# Mutating a minibinder against a Phytophthora protein

The target is a pectinesterase inhibitor domain-containing protein from Phytophthora.

Target sequence: MATATSTLLVLLSAWTMATAVASLSSGEEAKVSADLLRAIQSDNARVDILVQLASPAQALQDSCDRSDLSALDRAQQASCVAETLQNFAEQTQQPMKDLLAQHSNLFDSSTFLWISNSVAVKDACQELVMVLARLDAVEKIDLEQVLEIQAGFDVFAAE

Starting binder sequence: DDDDEEEELYEEMKRQLKLFLHFLLARIFRNIIEKRDDGEAMEEMMEIFEIFKDALPDDMRDKLKKLMRKVKEYVDRHGADRKTRRLLKKFLRN

Backbone model:
């Protein structure tokens, strides 16, 4: 009786310590916006998030300098910008793709954006946010805002 | 055949632009409502957006600028933070 009770208490304590060790470091926590940290305080929470990877801004400036673009026709300008951004995303997004594939039960769906090198993830849970914060490739994780204004924008942009 | 490739490029750019605008605008409006300042993250997003805008066909670029003027009018009426107003002014400067 006492030995079995002590073993259970040790296992419960180890399980509790493992959960506490899974907490983020200061640097990892800094990647997660304050709004998102608040939104996932409940372990039942499911939220839409936007995950920012390496910024393509420097690569874009290096490959498609504005003075060089002005010498090209419109289609060539578009090709330079789009290809540079797509190639940068292809070079940098694979760790994120691999991680999401390994944790497919922790979210509903994902959409990879090459224009900004970011990833939208629907219905992400607390555990997924913690796993993402530890990935070196991830620079920032933010809460996706659902606004009524979005509906107005969608109608305008569809035109 | 070259026309088809060019059309596919612009359609893909349009799809990406719609996704990007969705998240950018949602972020701007949240920051206004909650009186938040996103600092450098907003500047980086707008920098990429400016370069992308300049590569768009004239029709798409004009439509985008009209949309962003409406966004700036909304931002100005509702008293957004100084950085957001400055970034929108810079974006519309041409």
């Amino acid at each position: 009786m006492a030995t079995a009770t002590s073993t259970l208490l040790v296992l419960l304590s180890a399980w509790t310590m493992a959960t506490a060790v899974a907490s983020l470091s200061s640097g990892e926590e800094a990647k997660v916006s304050a709004d998102l940290l608040r939104a996932i305080q409940s372990d039942n929470a499911r939220v839409d998030i936007l995950v920012q990877l390496a910024s393509p801004a420097q690569a874009l400036q290096d490959s498609c300098d504005r003075s060089d673009l002005s010498a090209l026709d419109r289609a060539q300008q578009a090709s330079c910008v789009a290809e540079t951004l797509q190639n940068f995303a292809e070079q940098t997004q694979q760790p994120m793709k691999d991680l999401l594939a390994q944790h497919s039960n922790l979210f509903d769906s994902s959409t990879f954006l090459w224009i900004s090198n970011s990833v939208a993830v629907k219905d992400a849970c607390q555990e997924l946010v913690m796993v993402l914060a530890r990935l070196d490739a991830v620079e920032k994780i933010d809460l996706e805002q659902v606004l009524e204004i979005q509906a107005g924008f969608d109608v305008f942009a569809a035109e | 055949d070259d026309d088809d490739e060019e059309e596919e490029l612009y359609e893909e750019m349009k799809r990406q632009l719609k996704l990007f605008l969705h998240f950018l605008l949602a972020r701007i409006f949240r920051n206004i409502i909650e009186k938040r300042d996103d600092g450098e993250a907003m500047e980086e997003m707008m920098e990429i957006f400016e370069i992308f805008k300049d590569a768009l066909p004239d029709d798409m670029r004009d439509k985008l600028k009209k949309l962003m003027r409406k966004v700036k009018e909304y931002v100005d009426r509702h008293g957004a933070d100084r950085k957001t107003r400055r970034l929108l002014k810079k974006f519309l400067r041409n």

All structures and binding outcomes here are predicted, not measured.

## F23L+P57L

The starting binder is the first template. Its Phe23, in helix 1, lies against target Leu50, Leu113, Ala120 and Glu144, while its loop residue Pro57 grazes target Arg74. Upon mutation of both to leucine, the complex is predicted to form far less readily. No reliable binding pose emerges. Losing the aromatic ring or the loop's rigidity could be responsible, and the template stays.

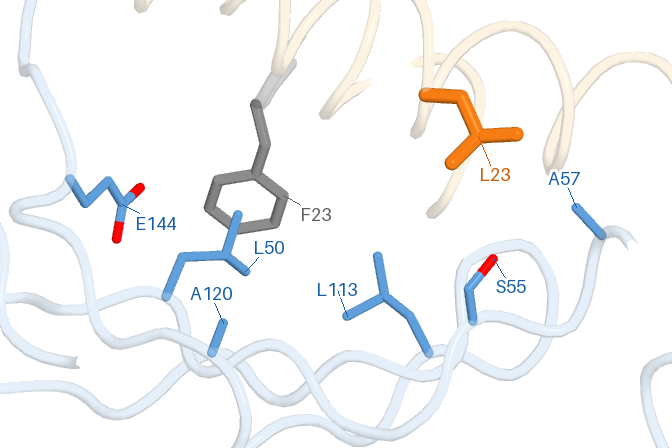
F23L overlaid on the template's pose, with the old side chain gray, the new one orange, and target residues including Leu50, Leu113 and Glu144 blue. Dashes in these pictures mark polar contacts in a single prediction; the description keeps to bonds found in a majority of the models.

## E6D+F29I

In binder helix 1, Glu6 touches target Ala75, and Phe29 meets target Leu147 and Ile149. The prediction for E6D+F29I: a much worse binder, which is discarded. The mutant cannot be placed with confidence. Both replacements keep the general chemistry but shorten the reach, and either might loosen the fit.

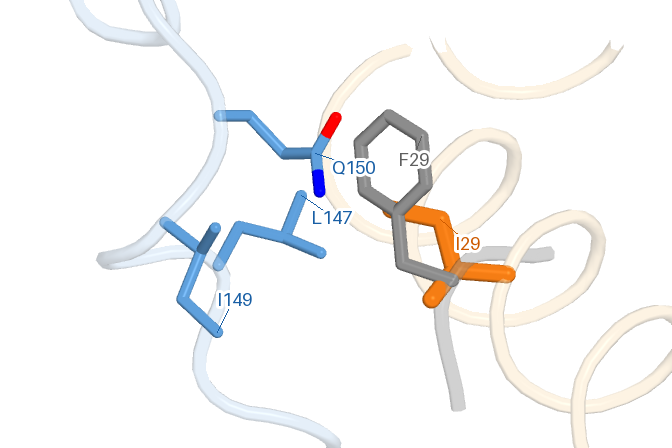
F29I beside target Leu147, Ile149 and Gln150.

## F20V+I51M

Binder Phe20 rests on target Ile115 and Ser116, and Ile51, in helix 2, on target Leu60. The computed verdict on F20V+I51M is an impaired binder, so the template stands. Both positions keep their partners and Val20 adds target Leu113, but binder Met13, Leu21 and Ile48 lose contacts. The new shapes may shift how the helices sit.

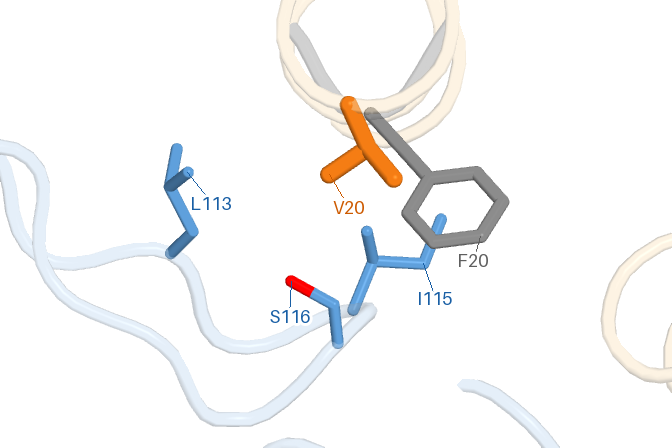
F20V with target Leu113, Ile115 and Ser116.

## A26S

Binder Ala26, in helix 1, sits against target Leu147. Following A26S, the modelled complex shows impaired binding, and alanine is retained. Serine trades that contact for a hydrogen bond to the backbone of target Gln145, while binder Phe52 loses target Leu85. The bond may not repay the cost of stripping water from the hydroxyl.

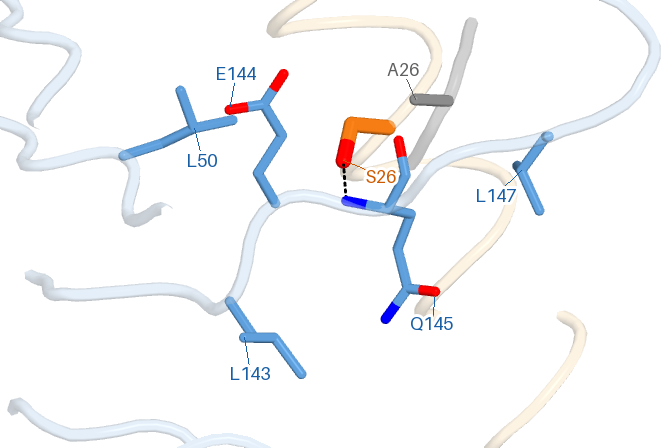
A26S near target Glu144, Gln145 and Leu147.

## E47Y

Binder Glu47, in helix 2, hydrogen-bonds to target Gln61. Should E47Y be adopted, the target is expected to be held more tightly. Tyr47 lies against target Ala57 and Gln61, and binder Glu44 gains a hydrogen bond to target Ser55, although some helix 1 contacts lapse. The ring probably covers this target helix better than a carboxylate does. This mutant becomes the template.

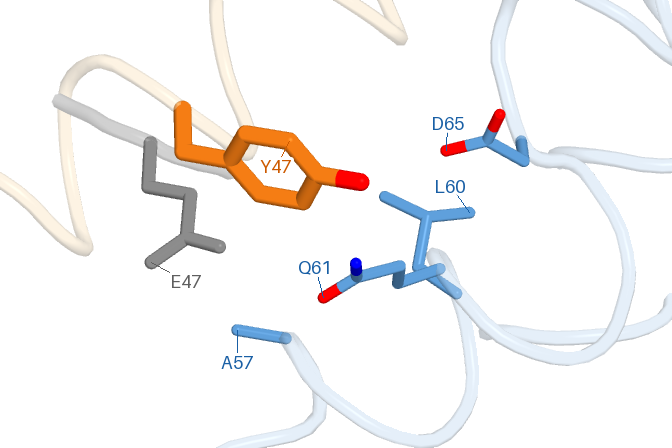
E47Y beside target Ala57, Leu60 and Gln61.

## F23K

Lysine replaces binder Phe23, whose ring contacts target Leu50, Leu113, Ala120 and Glu144. Judged by the prediction, F23K is a large loss for binding, and it is dropped. No dependable pose remains. Lysine could in principle pair with Glu144, but burying its charge in a mostly nonpolar site, without the ring, probably costs too much.

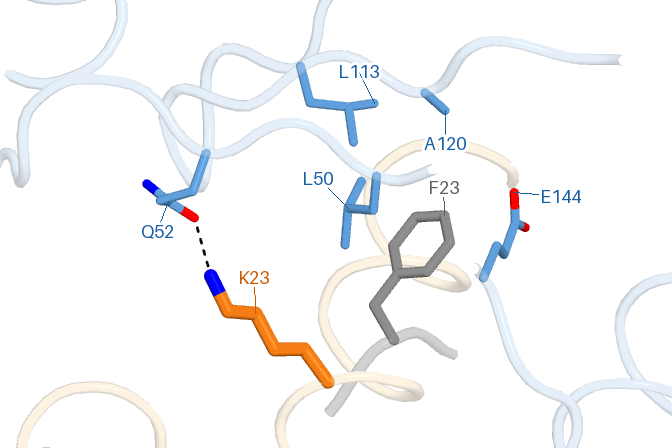
F23K among target Leu50, Leu113, Ala120 and Glu144.

## F23H+A26E

Binder Phe23 occupies that same site, and Ala26 now only brushes target Gln145. Upon F23H+A26E, the modelled complex forms less readily, and neither mutation is kept. His23 retains target Leu50 and hydrogen-bonds to Glu144, but loses Leu113 and Ala120. Binder Glu26 bonds to the backbone of target Gln145, yet brings its negative charge near Glu144. The setback is milder than in the leucine and lysine mutants, suggesting that a flat ring at position 23 preserves part of the fit.

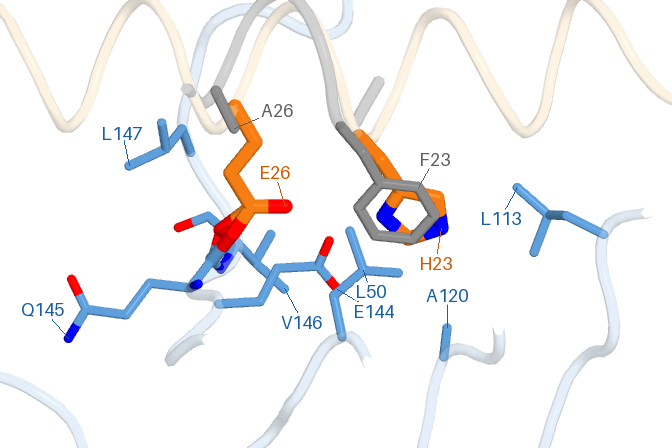
F23H+A26E with target Leu50, Glu144, Gln145 and Leu147.

## M13I

Binder Met13, in helix 1, spans target Ala78 and Ala82. The prediction for M13I: a far worse binder, so methionine stays. Ile13 reaches only Ala82, and binder Gln16, Tyr47 and Ile48 lose contacts while others appear. A long, flexible side chain probably lies across these small alanines better than a branched one.

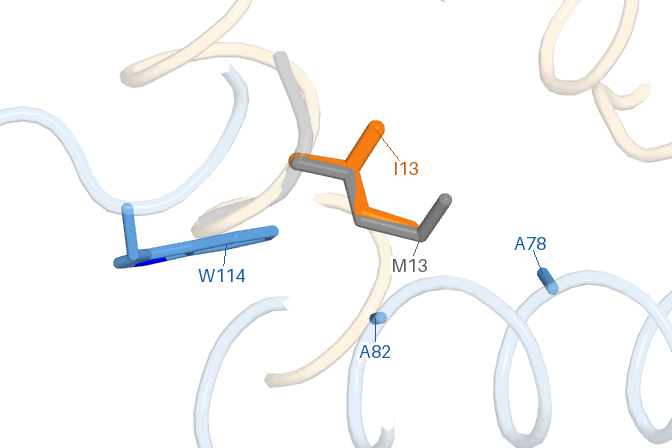
M13I near target Ala78, Ala82 and Trp114.

## Y10L+L56P

Binder Tyr10, in helix 1, contacts target Ala78, and the loop residue Leu56 lightly touches target Arg74. The computed verdict on Y10L+L56P is a severely impaired binder, which is set aside. Its position on the target is uncertain. Proline may distort the loop, but its effect cannot be separated from the loss of tyrosine.

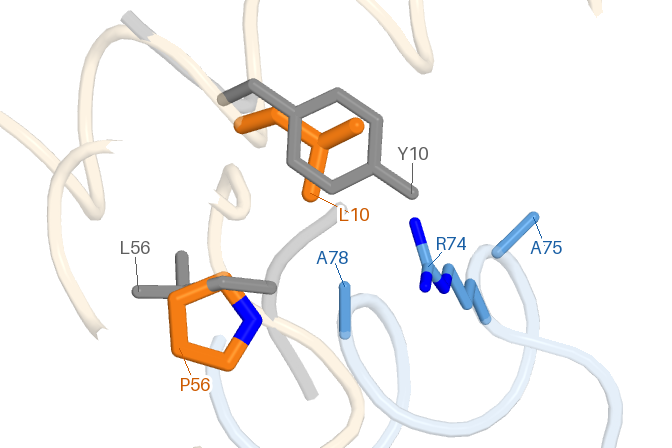
Y10L+L56P beside target Arg74, Ala75 and Ala78.

## Q16Y

Binder Gln16, in helix 1, nestles against target Leu113, Trp114 and Ile115, hydrogen-bonding to the backbone of the latter two. Following Q16Y, predicted binding is greatly impaired, and the template is unchanged. No convincing complex results. Tyrosine is probably too bulky here and unable to reproduce the amide's hydrogen bonds.

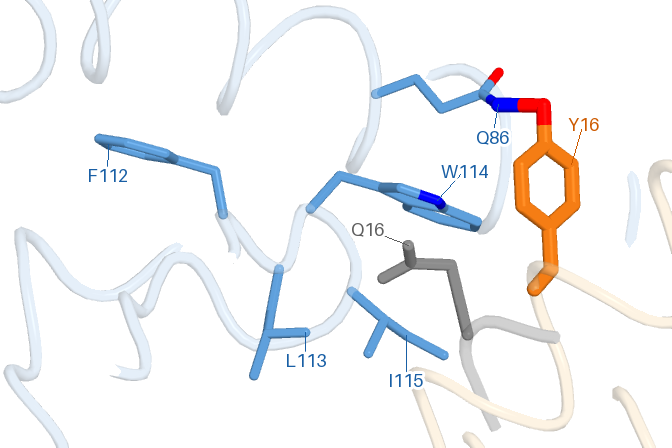
Q16Y with target Leu113, Trp114 and Ile115.

## P57W

Pro57, in the loop between binder helices 2 and 3, makes only glancing contact with target Arg74. Should P57W be adopted, the target is expected to be held far more weakly, so proline remains. Trp57 scarcely reaches Arg74 either. Elsewhere, contacts form with target Phe156, while binder Tyr10, Tyr47 and Ile48 lose partners. The local contacts do not explain the loss; proline may help set the loop's shape.

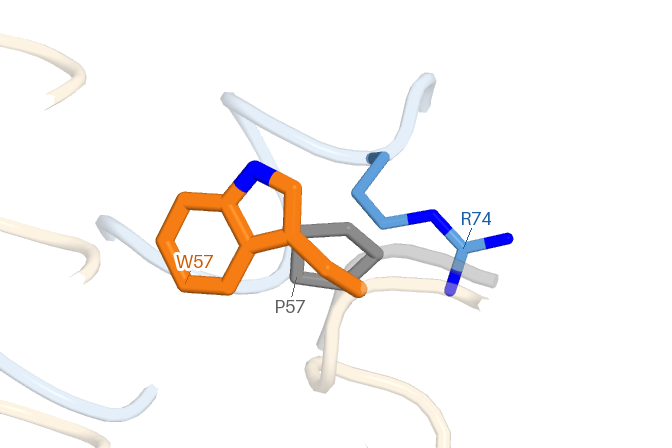
P57W near target Arg74.

## F29W

In the template, binder Phe29 lies against target Ile149 and Phe153. On the computed evidence, F29W is a large loss for binding and is not retained. Trp29 keeps Ile149 but exchanges Phe153 for target Leu147, and binder Tyr74 also reaches Ile149. These contacts hardly account for so large an effect, though the bigger ring may fit poorly.

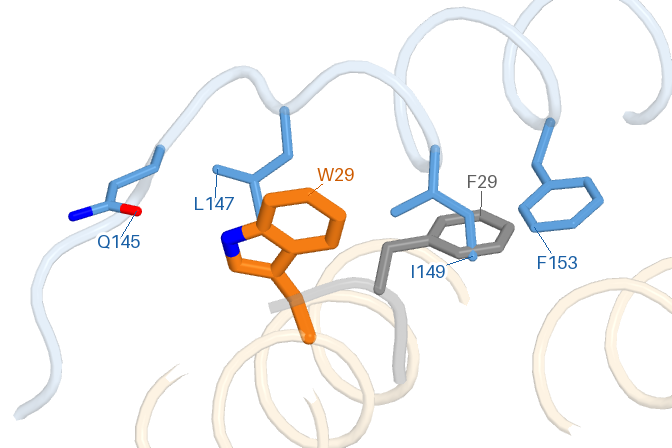
F29W among target Leu147, Ile149 and Phe153.

## F29H+I51F

Binder Phe29 touches target Ile149 and Phe153, and Ile51 touches target Leu60 and Arg66. Upon F29H+I51F, the complex is predicted to form less readily, and the template stays. His29 makes no lasting contact, whereas Phe51 adds target Cys64, Leu69 and Val81. Lost nonpolar packing at position 29 may outweigh any benefit at 51, but neither mutation is tested alone.

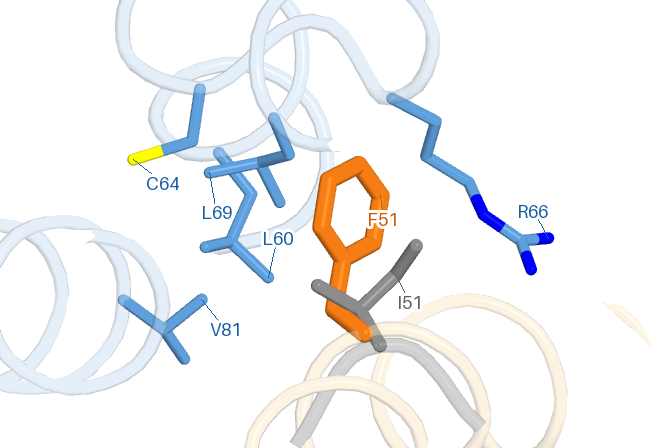
I51F with target Leu60, Cys64, Arg66, Leu69 and Val81.

## Y47E+V71I

Binder Tyr47 covers target Ala57 and Gln61, and Val71, in helix 3, meets target Phe153. The computed verdict on Y47E+V71I is a greatly impaired binder, which is discarded. Glu47 only skims the target, and Ile71 has no consistent partner. Undoing the earlier tyrosine gain probably explains part of the loss, and the larger residue at 71 may add to it.

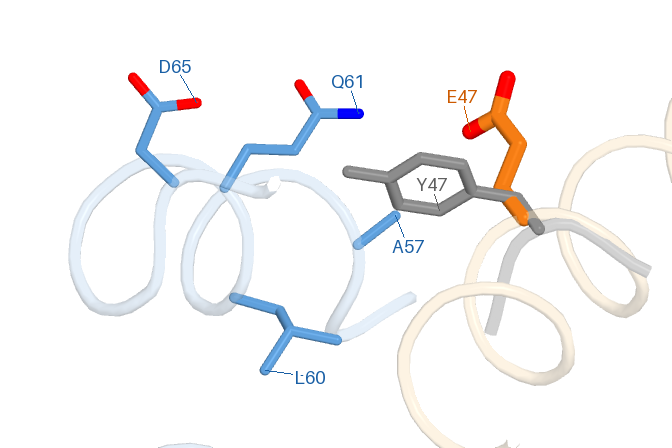
Y47E beside target Ala57, Leu60 and Gln61.

## L19F+A55T

Binder Leu19, in helix 1, touches target Leu113, while Ala55, in helix 2, fits against target Gln77, Ala78 and Val81. Following L19F+A55T, the modelled complex shows much weaker binding, and neither mutation is kept. Both positions retain their partners and Phe19 adds target Thr111, but binder Glu50 loses its salt bridge to target Arg66. The added bulk may wedge the surfaces apart.

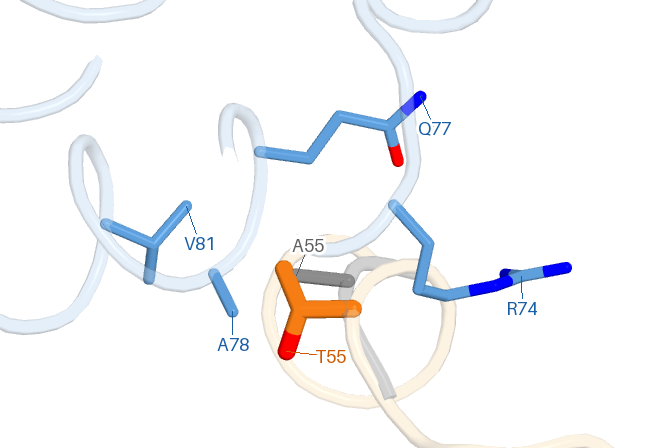
A55T against target Gln77, Ala78 and Val81.

## E34L+I48V

Binder Glu34, in helix 1, sits near the like charge of target Asp35, and Ile48, in helix 2, contacts target Pro56, Ala57 and Ile115. With E34L+I48V, the target is expected to be held more tightly. Leu34 hardly meets Asp35, while Val48 keeps the old partners and adds target Leu60 and Leu85. Relief of repulsion, closer seating of helix 2, or both could explain the gain. This mutant becomes the template.

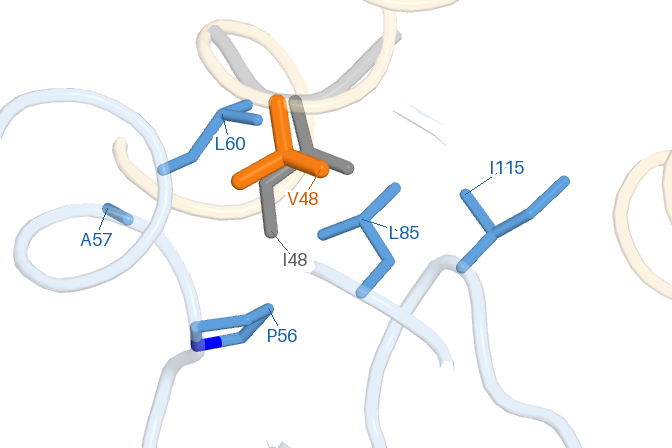
I48V among target Pro56, Ala57, Leu60, Leu85 and Ile115.

## E12D+L56K

Binder Glu12, in helix 1, lies against target Trp114 and hydrogen-bonds to it, and the backbone of binder Leu56 now bonds to target Arg74. As modelled, E12D+L56K is a large loss for binding, and the template stands. No trustworthy pose is found. Aspartate may be too short to reach Trp114, or lysine may unsettle the loop.

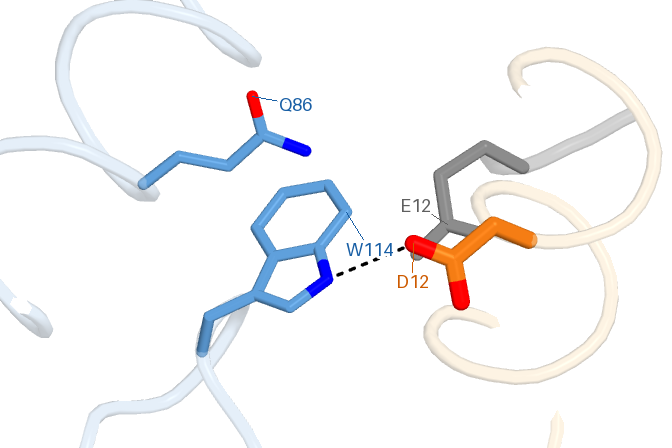
E12D near target Gln86 and Trp114.

## The resulting design

The best design carries E34L+E47Y+I48V. It is predicted to bind far better than the starting binder, with a confidently modelled interface.

Final sequence: DDDDEEEELYEEMKRQLKLFLHFLLARIFRNIILKRDDGEAMEEMMYVFEIFKDALPDDMRDKLKKLMRKVKEYVDRHGADRKTRRLLKKFLRN

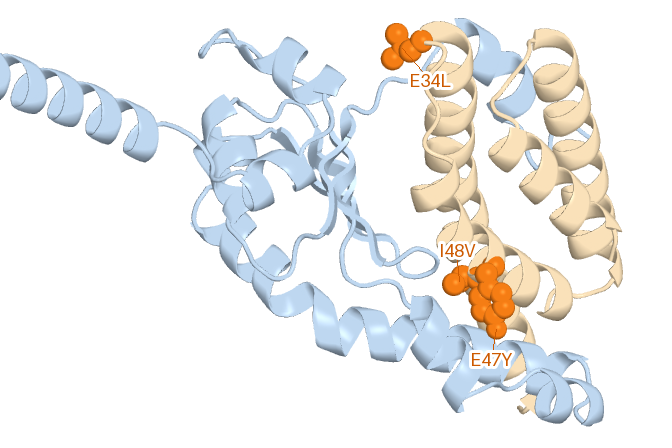
The whole complex, with the target pale blue, the binder pale orange and the E34L+E47Y+I48V side chains as orange spheres.

## What this target wants from a binder

In binder helix 1, the predictions favor Phe23 against target Leu50, Leu113 and Ala120, and Phe29 against target Ile149 and Phe153. They also favor flexible Met13 across target Ala78 and Ala82, the Gln16 amide at the backbone of target Trp114, and alanine at position 26.

In helix 2, they favor tyrosine at 47, over target Ala57. Compact Val48 and uncharged Leu34 are favored as a pair. Salt bridges complete the modelled interface, joining binder Arg30 and Arg36 to target Asp35, binder Glu50 to target Arg66, and binder Asp58 to target Arg74.

The predictions disfavor lysine at binder position 23, larger aromatic side chains at 16 or 29, isoleucine at 13, and replacement of Pro57. Paired mutations also suggest caution with shortening Glu12, replacing Leu56 or enlarging Leu19 and Ala55. Added contacts alone are a poor guide, since many mutants gain them while predicted binding falls.